User: The target is a DUF6036 family nucleotidyltransferase from Betaproteobacteria, and the binder is a 75-residue minibinder.

Target: MMREELEHIIRASGDITDQCEFVIVGSQSMLGSVPSPEAVFTVSMEADIYPLQAPELADRIDGAIGEGSQFHQSYGYYAQGVGPDTATLPKDWMQRVHRVQNGNTNDRVGYCLGVLDLFLAKAAAGRSKPRVLHGAV

Starting design: DDDDDEILEEILEPMKEFSKILEKNPEYWKKESNNFDELMEKNLSEKSSKSSKLERKILIKFKSLLEKLAKKYKQ

The predicted pose of the binder on its target:
Amino acid sequence: MMREELEHIIRASGDITDQCEFVIVGSQSMLGSVPSPEAVFTVSMEADIYPLQAPELADRIDGAIGEGSQFHQSYGYYAQGVGPDTATLPKDWMQRVHRVQNGNTNDRVGYCLGVLDLFLAKAAAGRSKPRVLHGAV
Amino acid sequence: DDDDDEILEEILEPMKEFSKILEKNPEYWKKESNNFDELMEKNLSEKSSKSSKLERKILIKFKSLLEKLAKKYKQ
Repeated sequence: MMREELEHIIRASGDITDQCEFVIVGSQSMLGSVPSPEAVFTVSMEADIYPLQAPELADRIDGAIGEGSQFHQSYGYYAQGVGPDTATLPKDWMQRVHRVQNGNTNDRVGYCLGVLDLFLAKAAAGRSKPRVLHGAV
Repeated sequence: DDDDDEILEEILEPMKEFSKILEKNPEYWKKESNNFDELMEKNLSEKSSKSSKLERKILIKFKSLLEKLAKKYKQ
């Protein structure tokens, strides 16, 4: 996903929810740190997003611009409306986010995870997954 | 622990690729270096736990990558 496509998702999410502040988690949060990453980081077409002040409205985002939506069919990228506890994060992670806010977001702001917090969240998710236990069972 | 090392290996390649991106974008390196300092300080203030040990391994590995970049940009 390119930076401009993430900016479009933030704008669309704001239009859907009447919210101004969104959190971006998952691999596409890297676009907050690095606007033009190498192609290896642009493979995913999914942005994981929720409204900061009204996380229960994430289902509206998923329904309107999610996978299989008309938005997805028209543009080739989509949002996944997620809950705020979908990622396990270090305390004070909001102090380390990168802001995405410009005319293309219609001045809504996306808070993209700091890259270190993204890697720590990925590590925490790896602990939650079933694994073959070696000698411990 | 073996699970922690397996998890670290799974994220190592993205970490290396990200360090290459920071090399091309020096202004983003400064913020990521500051974020590293904050996370390491918090990790050192916590009691030892399985979660804190994995986080420390990740942060130390990233520190090594960032130090190579810091030497380059101080020149």

How does the binder sit?

Expert: Its three helices cover a largely helical patch. Helix 1 runs past target M30, V34, F41 and F119 toward R127, helix 2 meets target R96, H98 and L116, and helix 3 lies against target L116, L120 and A123. All structures and binding changes here are computed, and no measurement confirms them. The starting design is the initial reference.

User: What does F18L+E38W do?

Expert: Binder F18 sits among target M30, V34, V115 and F119, while binder E38 forms a salt bridge with target R96. The pair is predicted to be strongly deleterious, with no reliable placement of the binder. Losing either the ring or the charge pair could be responsible.

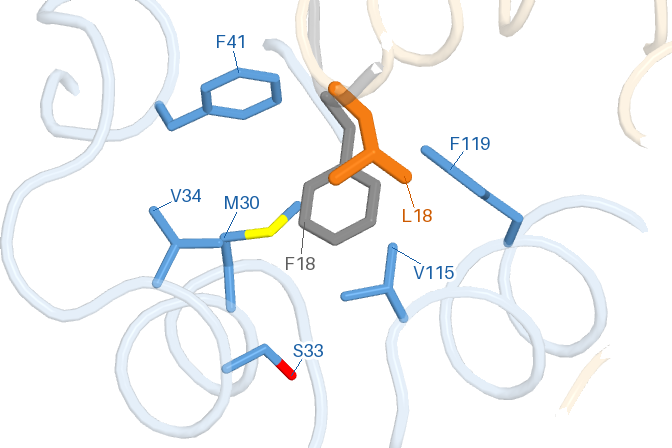
F18L near target M30, V34, V115 and F119, with the old side chain gray, the new one orange and target residues blue. Here and below, any dashes link polar atoms that lie close in one sampled model; the text counts only contacts that most of the models share.

User: And I7L+I58M?

Expert: I7, in helix 1, touches target A123, G126 and R127, and I58, in helix 3, rests against target L120. This variant ranks far lower and lacks a dependable pose. Both replacements stay hydrophobic, so shape may be the problem at one site or both.

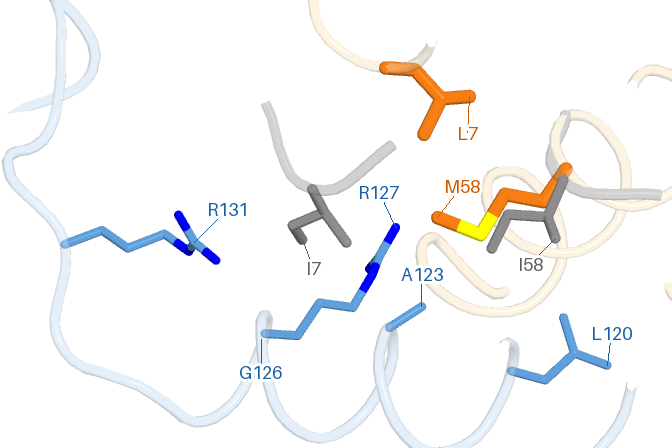
I7L+I58M overlaid on the reference pose, near target L120, A123, G126 and R127.

User: What about D4T+L39K?

Expert: D4 pairs with target R127, and L39 nestles among target P90, R96, L116 and L120. The variant is much less likely to bind, by the model, and its position is uncertain. Lysine would bring a positive charge into a mostly nonpolar site beside an arginine, though the loss of D4's charge may also matter.

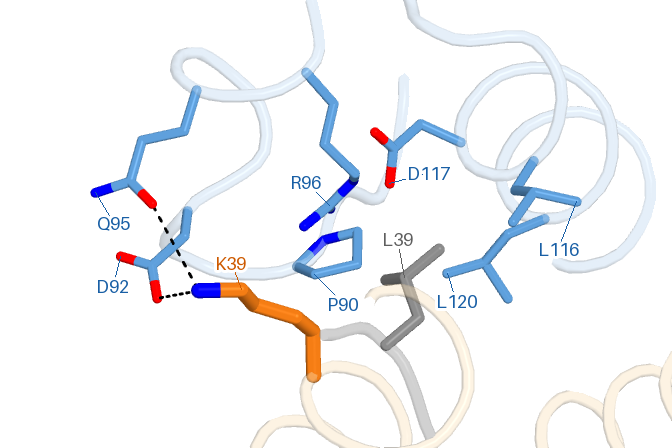
L39K with target P90, R96, L116 and L120.

User: How does F18V fare alone?

Expert: It replaces the helix 1 ring lying against target M30, V34, V115 and F119. It is predicted to impair binding severely, and no trustworthy pose emerges. This isolates position 18: valine is probably too small to span that hydrophobic patch.

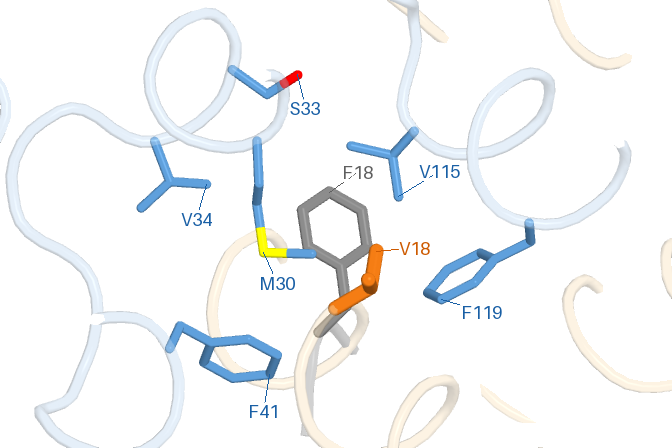
F18V overlaid on the reference pose, near target M30, V34, V115 and F119.

User: What happens with P14M+F18Y?

Expert: P14 touches only target F119, one helical turn from F18 and its hydrophobic patch. This variant is predicted to bind much more tightly and becomes the reference. M14 reaches target M30, F41, F119 and K122, while Y18 meets target M30, S33 and V115. Binder E10 gains a salt bridge with target K122, and D4 loses its own with target R127. Methionine plausibly fills more space and suits a helix better than proline, and tyrosine keeps a ring, but their contributions cannot be separated.

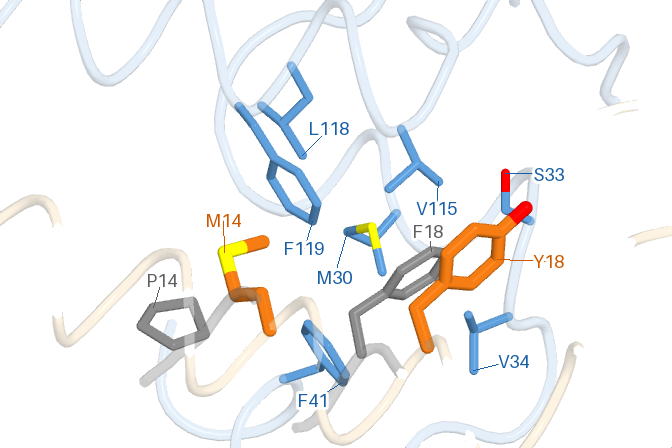
P14M+F18Y with target M30, S33, F41, V115 and F119.

User: And L59V?

Expert: L59, in helix 3, contacts target L116 and L120. The replacement is predicted to be beneficial and is carried forward. V59 only grazes target L120, while binder E17 gains hydrogen bonds to target T42 and binder N25 meets target P35. The smaller side chain may let the binder settle differently, but the local contacts do not explain the gain.

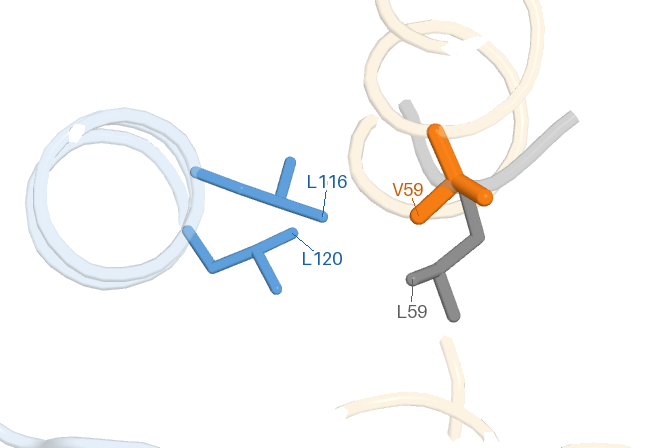
L59V beside target L116 and L120.

User: What does I11E do?

Expert: In the reference, I11 lies against target F119 and K122. The variant ranks far lower. E11 touches target A123 and pairs with target R127, but the pose shifts and binder E10 loses its bridge to target K122. The new charge pair apparently cannot substitute for hydrophobic contact with target F119.

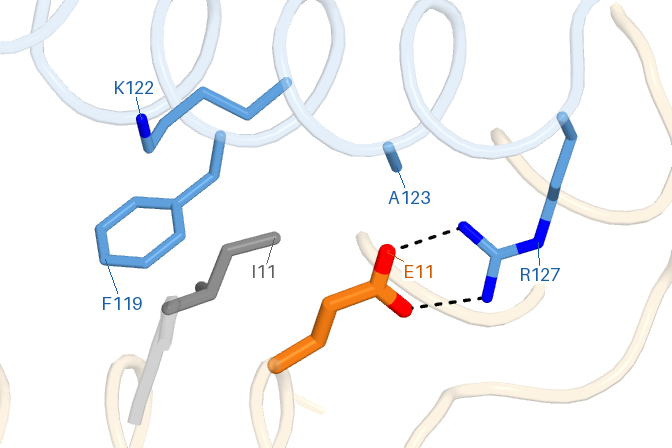
I11E with target F119, K122, A123 and R127.

User: What about K42S?

Expert: K42, in helix 2, forms a salt bridge with target D92 and a hydrogen bond with target Q95. Serine is predicted to improve binding and joins the reference. It only brushes target K91, D92 and R96. Elsewhere, binder I21 meets target F41 and binder S52 meets target R127, while E17's hydrogen bonds disappear. Removing a positive charge near target K91 and R96 may outweigh the lost salt bridge.

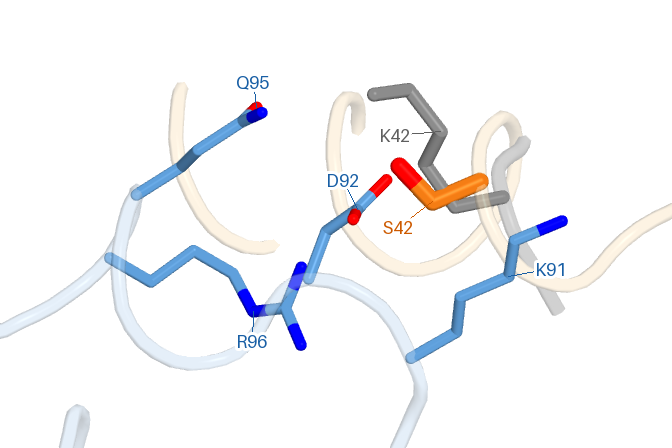
K42S with target K91, D92, Q95 and R96.

User: How does L39T+E55Q compare?

Expert: L39 still sits among target P90, R96, L116 and L120, and E55 touches target L120. The pair is predicted to bind more weakly. Q55 keeps its contact, whereas T39 hydrogen-bonds to target R96 and loses the other neighbours. That lost hydrophobic packing is the likelier cause, although neither replacement is isolated.

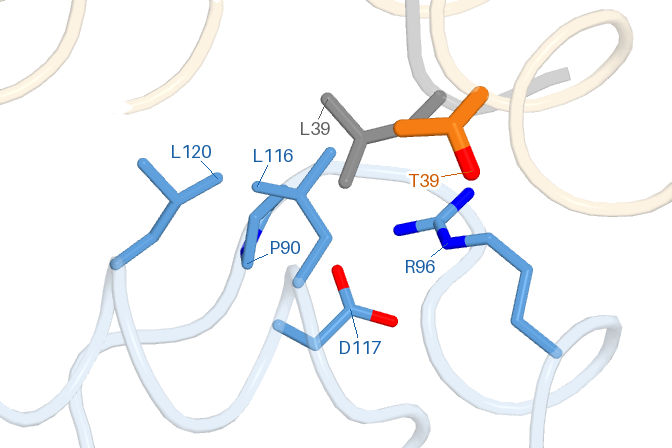
L39T with target P90, R96, L116 and L120.

User: And N35E?

Expert: N35, in helix 2, lies against target R96 and hydrogen-bonds to its backbone. Glutamate is predicted to be strongly deleterious. It makes only slight contact with target R96 and H98, and binder E32 loses its hydrogen bond to target H98. Asparagine's amide can donate to a backbone carbonyl and a carboxylate cannot, which may explain why a nearby arginine does not compensate.

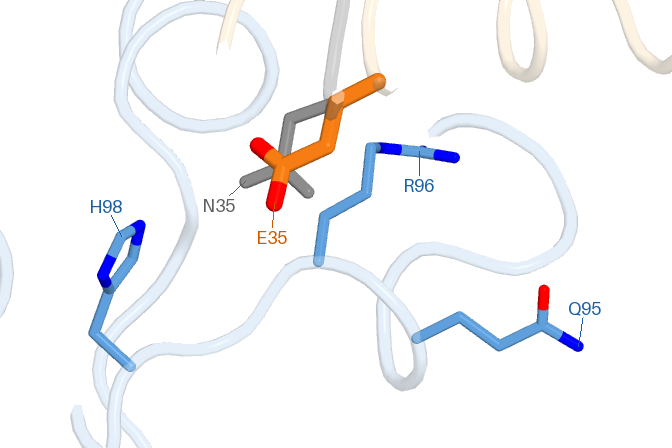
N35E with target Q95, R96 and H98.

User: What does E38S do?

Expert: Binder E38 pairs with target R96 but also sits near the like charge of target D92. The replacement is predicted to be neutral, so the reference keeps glutamate. S38 hydrogen-bonds to target R96, and binder S42 gains a hydrogen bond to target D92. These bonds and the relieved repulsion may offset the missing salt bridge.

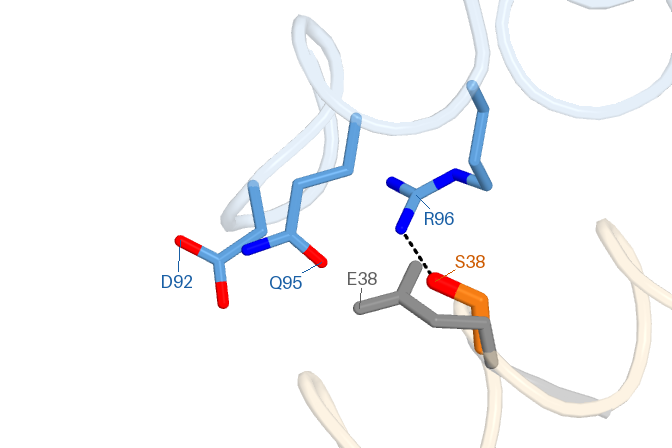
E38S with target D92, Q95 and R96.

User: What about Y28L+L39A?

Expert: Y28 covers target S33, V34 and P35 and hydrogen-bonds to the V34 backbone, while L39 occupies its site between target P90, R96, L116 and L120. This variant ranks lower. L28 retains only a faint contact with target S33, and A39 keeps target R96 and L116 but misses P90 and L120. Both sites lose coverage, so either could account for the drop.

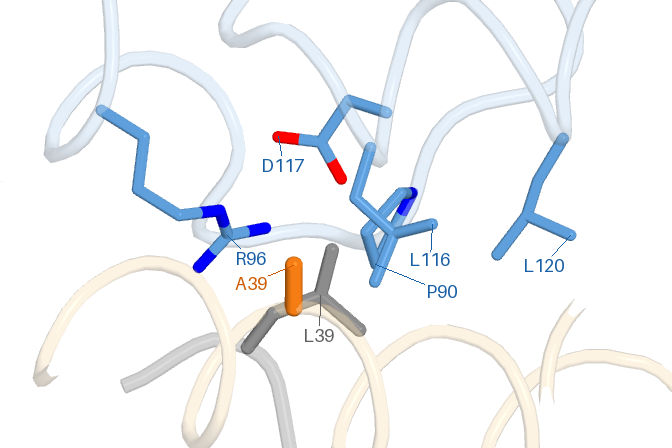
L39A with target P90, R96, L116 and L120.

User: And I11A+E32R?

Expert: I11 contacts target F119 and K122, while E32 hydrogen-bonds to target H98 and touches target V115. The model makes this variant far less likely to bind and finds no convincing arrangement. Alanine removes hydrophobic bulk, and arginine reverses a charge not far from target R96. Either could be damaging.

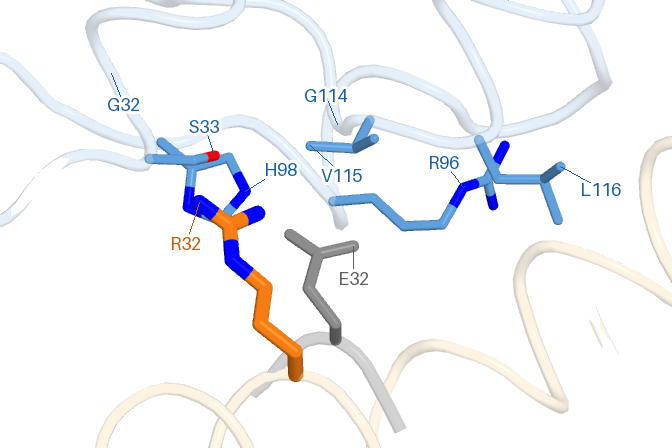
E32R overlaid on the reference pose, near target S33, R96, H98 and V115.

User: How does I11A+E38G fare?

Expert: These replace the isoleucine against target F119 and K122 and the glutamate paired with target R96. Together they are predicted to impair binding severely. A11 hardly reaches target F119, and G38 hardly reaches target R96. Since serine is tolerated at 38, suspicion falls on I11A, but glycine could also destabilize helix 2.

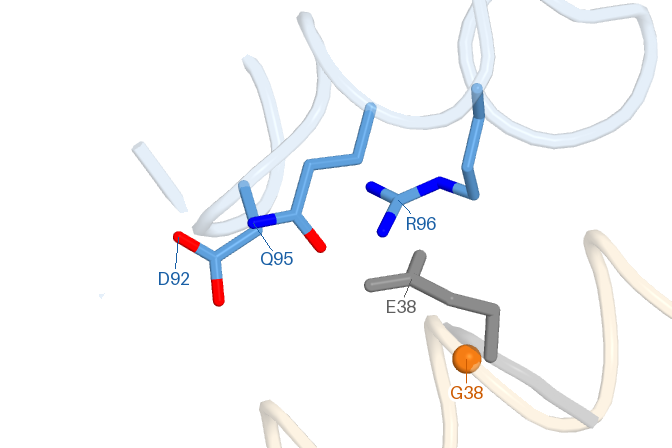
E38G with target D92, Q95 and R96.

User: What does I58M do by itself?

Expert: I58's target contact in the reference is L120. The variant is predicted to bind much more weakly. M58 reaches target L116, F119 and L120, yet binder E32 loses target H98 and V115, and binder Y28 loses target P35. The longer side chain may nudge helix 2 out of place, so extra local contact need not mean a better fit.

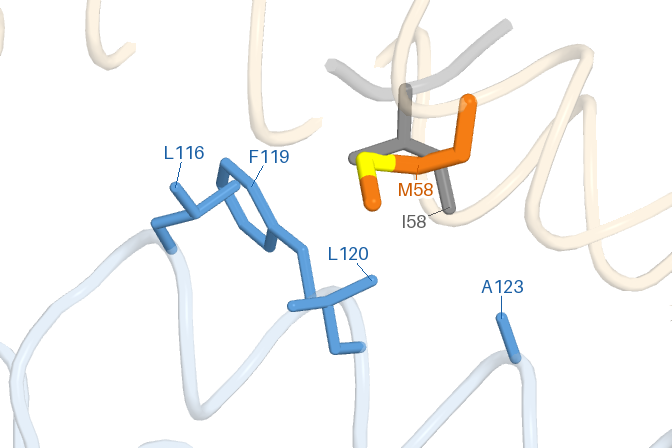
I58M with target L116, F119, L120 and A123.

User: And N43L+I58V?

Expert: N43 touches target K91 and hydrogen-bonds to its backbone, while I58 rests against target L120. The pair is predicted to be deleterious. L43 loses that bond and just skims target P90. V58 contacts target F119 and L120, and binder Y28 loses its packing against target S33 and V34. The missing hydrogen bond or the altered fit at 58 could each contribute.

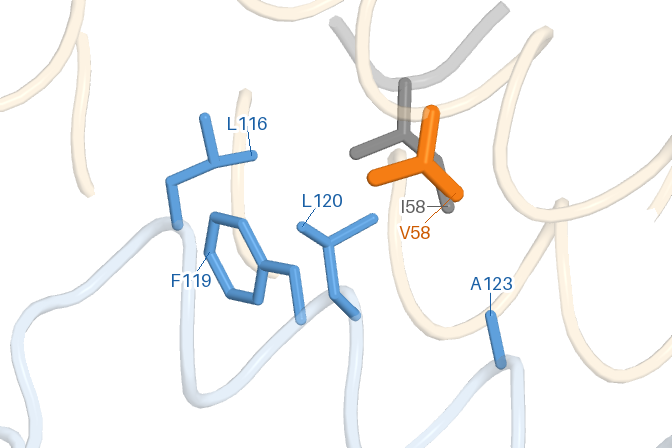
I58V with target L116, F119, L120 and A123.

User: Which design comes out best overall?

Expert: The one carrying P14M+F18Y+K42S+L59V ranks far higher than the start, and its interface is predicted with confidence.

Final design: DDDDDEILEEILEMMKEYSKILEKNPEYWKKESNNFDELMESNLSEKSSKSSKLERKIVIKFKSLLEKLAKKYKQ

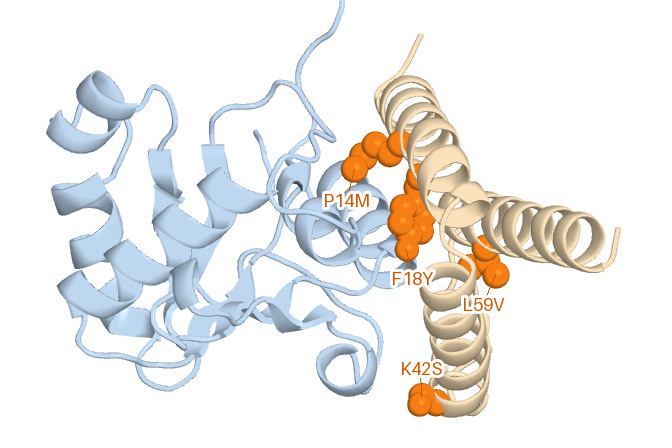
The whole final complex, with the target pale blue, the binder pale orange and side chains that differ from the start as orange spheres.

User: What does this target want from a binder?

Expert: The predictions favor hydrophobic coverage of target M30, F41, V115 and F119 by binder I11, M14 and an aromatic residue at 18, with M14 and Y18 supported as a pair. Around target L116 and L120, they favor isoleucine at binder position 58, the smaller valine at 59 and probably leucine at 39, although that position only changes alongside others.

At the edges, they favor binder N35's hydrogen bond to the target R96 backbone. Binder Y28, E32 and N43 also look worth keeping, on evidence from paired replacements. Salt bridges on helix 2 appear less important: serine is predicted to be neutral at 38 and beneficial at 42.

The predictions argue against a small aliphatic residue at 18, glutamate at 11 or 35, and methionine at 58. Less certainly, they also disfavor shrinking 11 or making 39 small, polar or charged.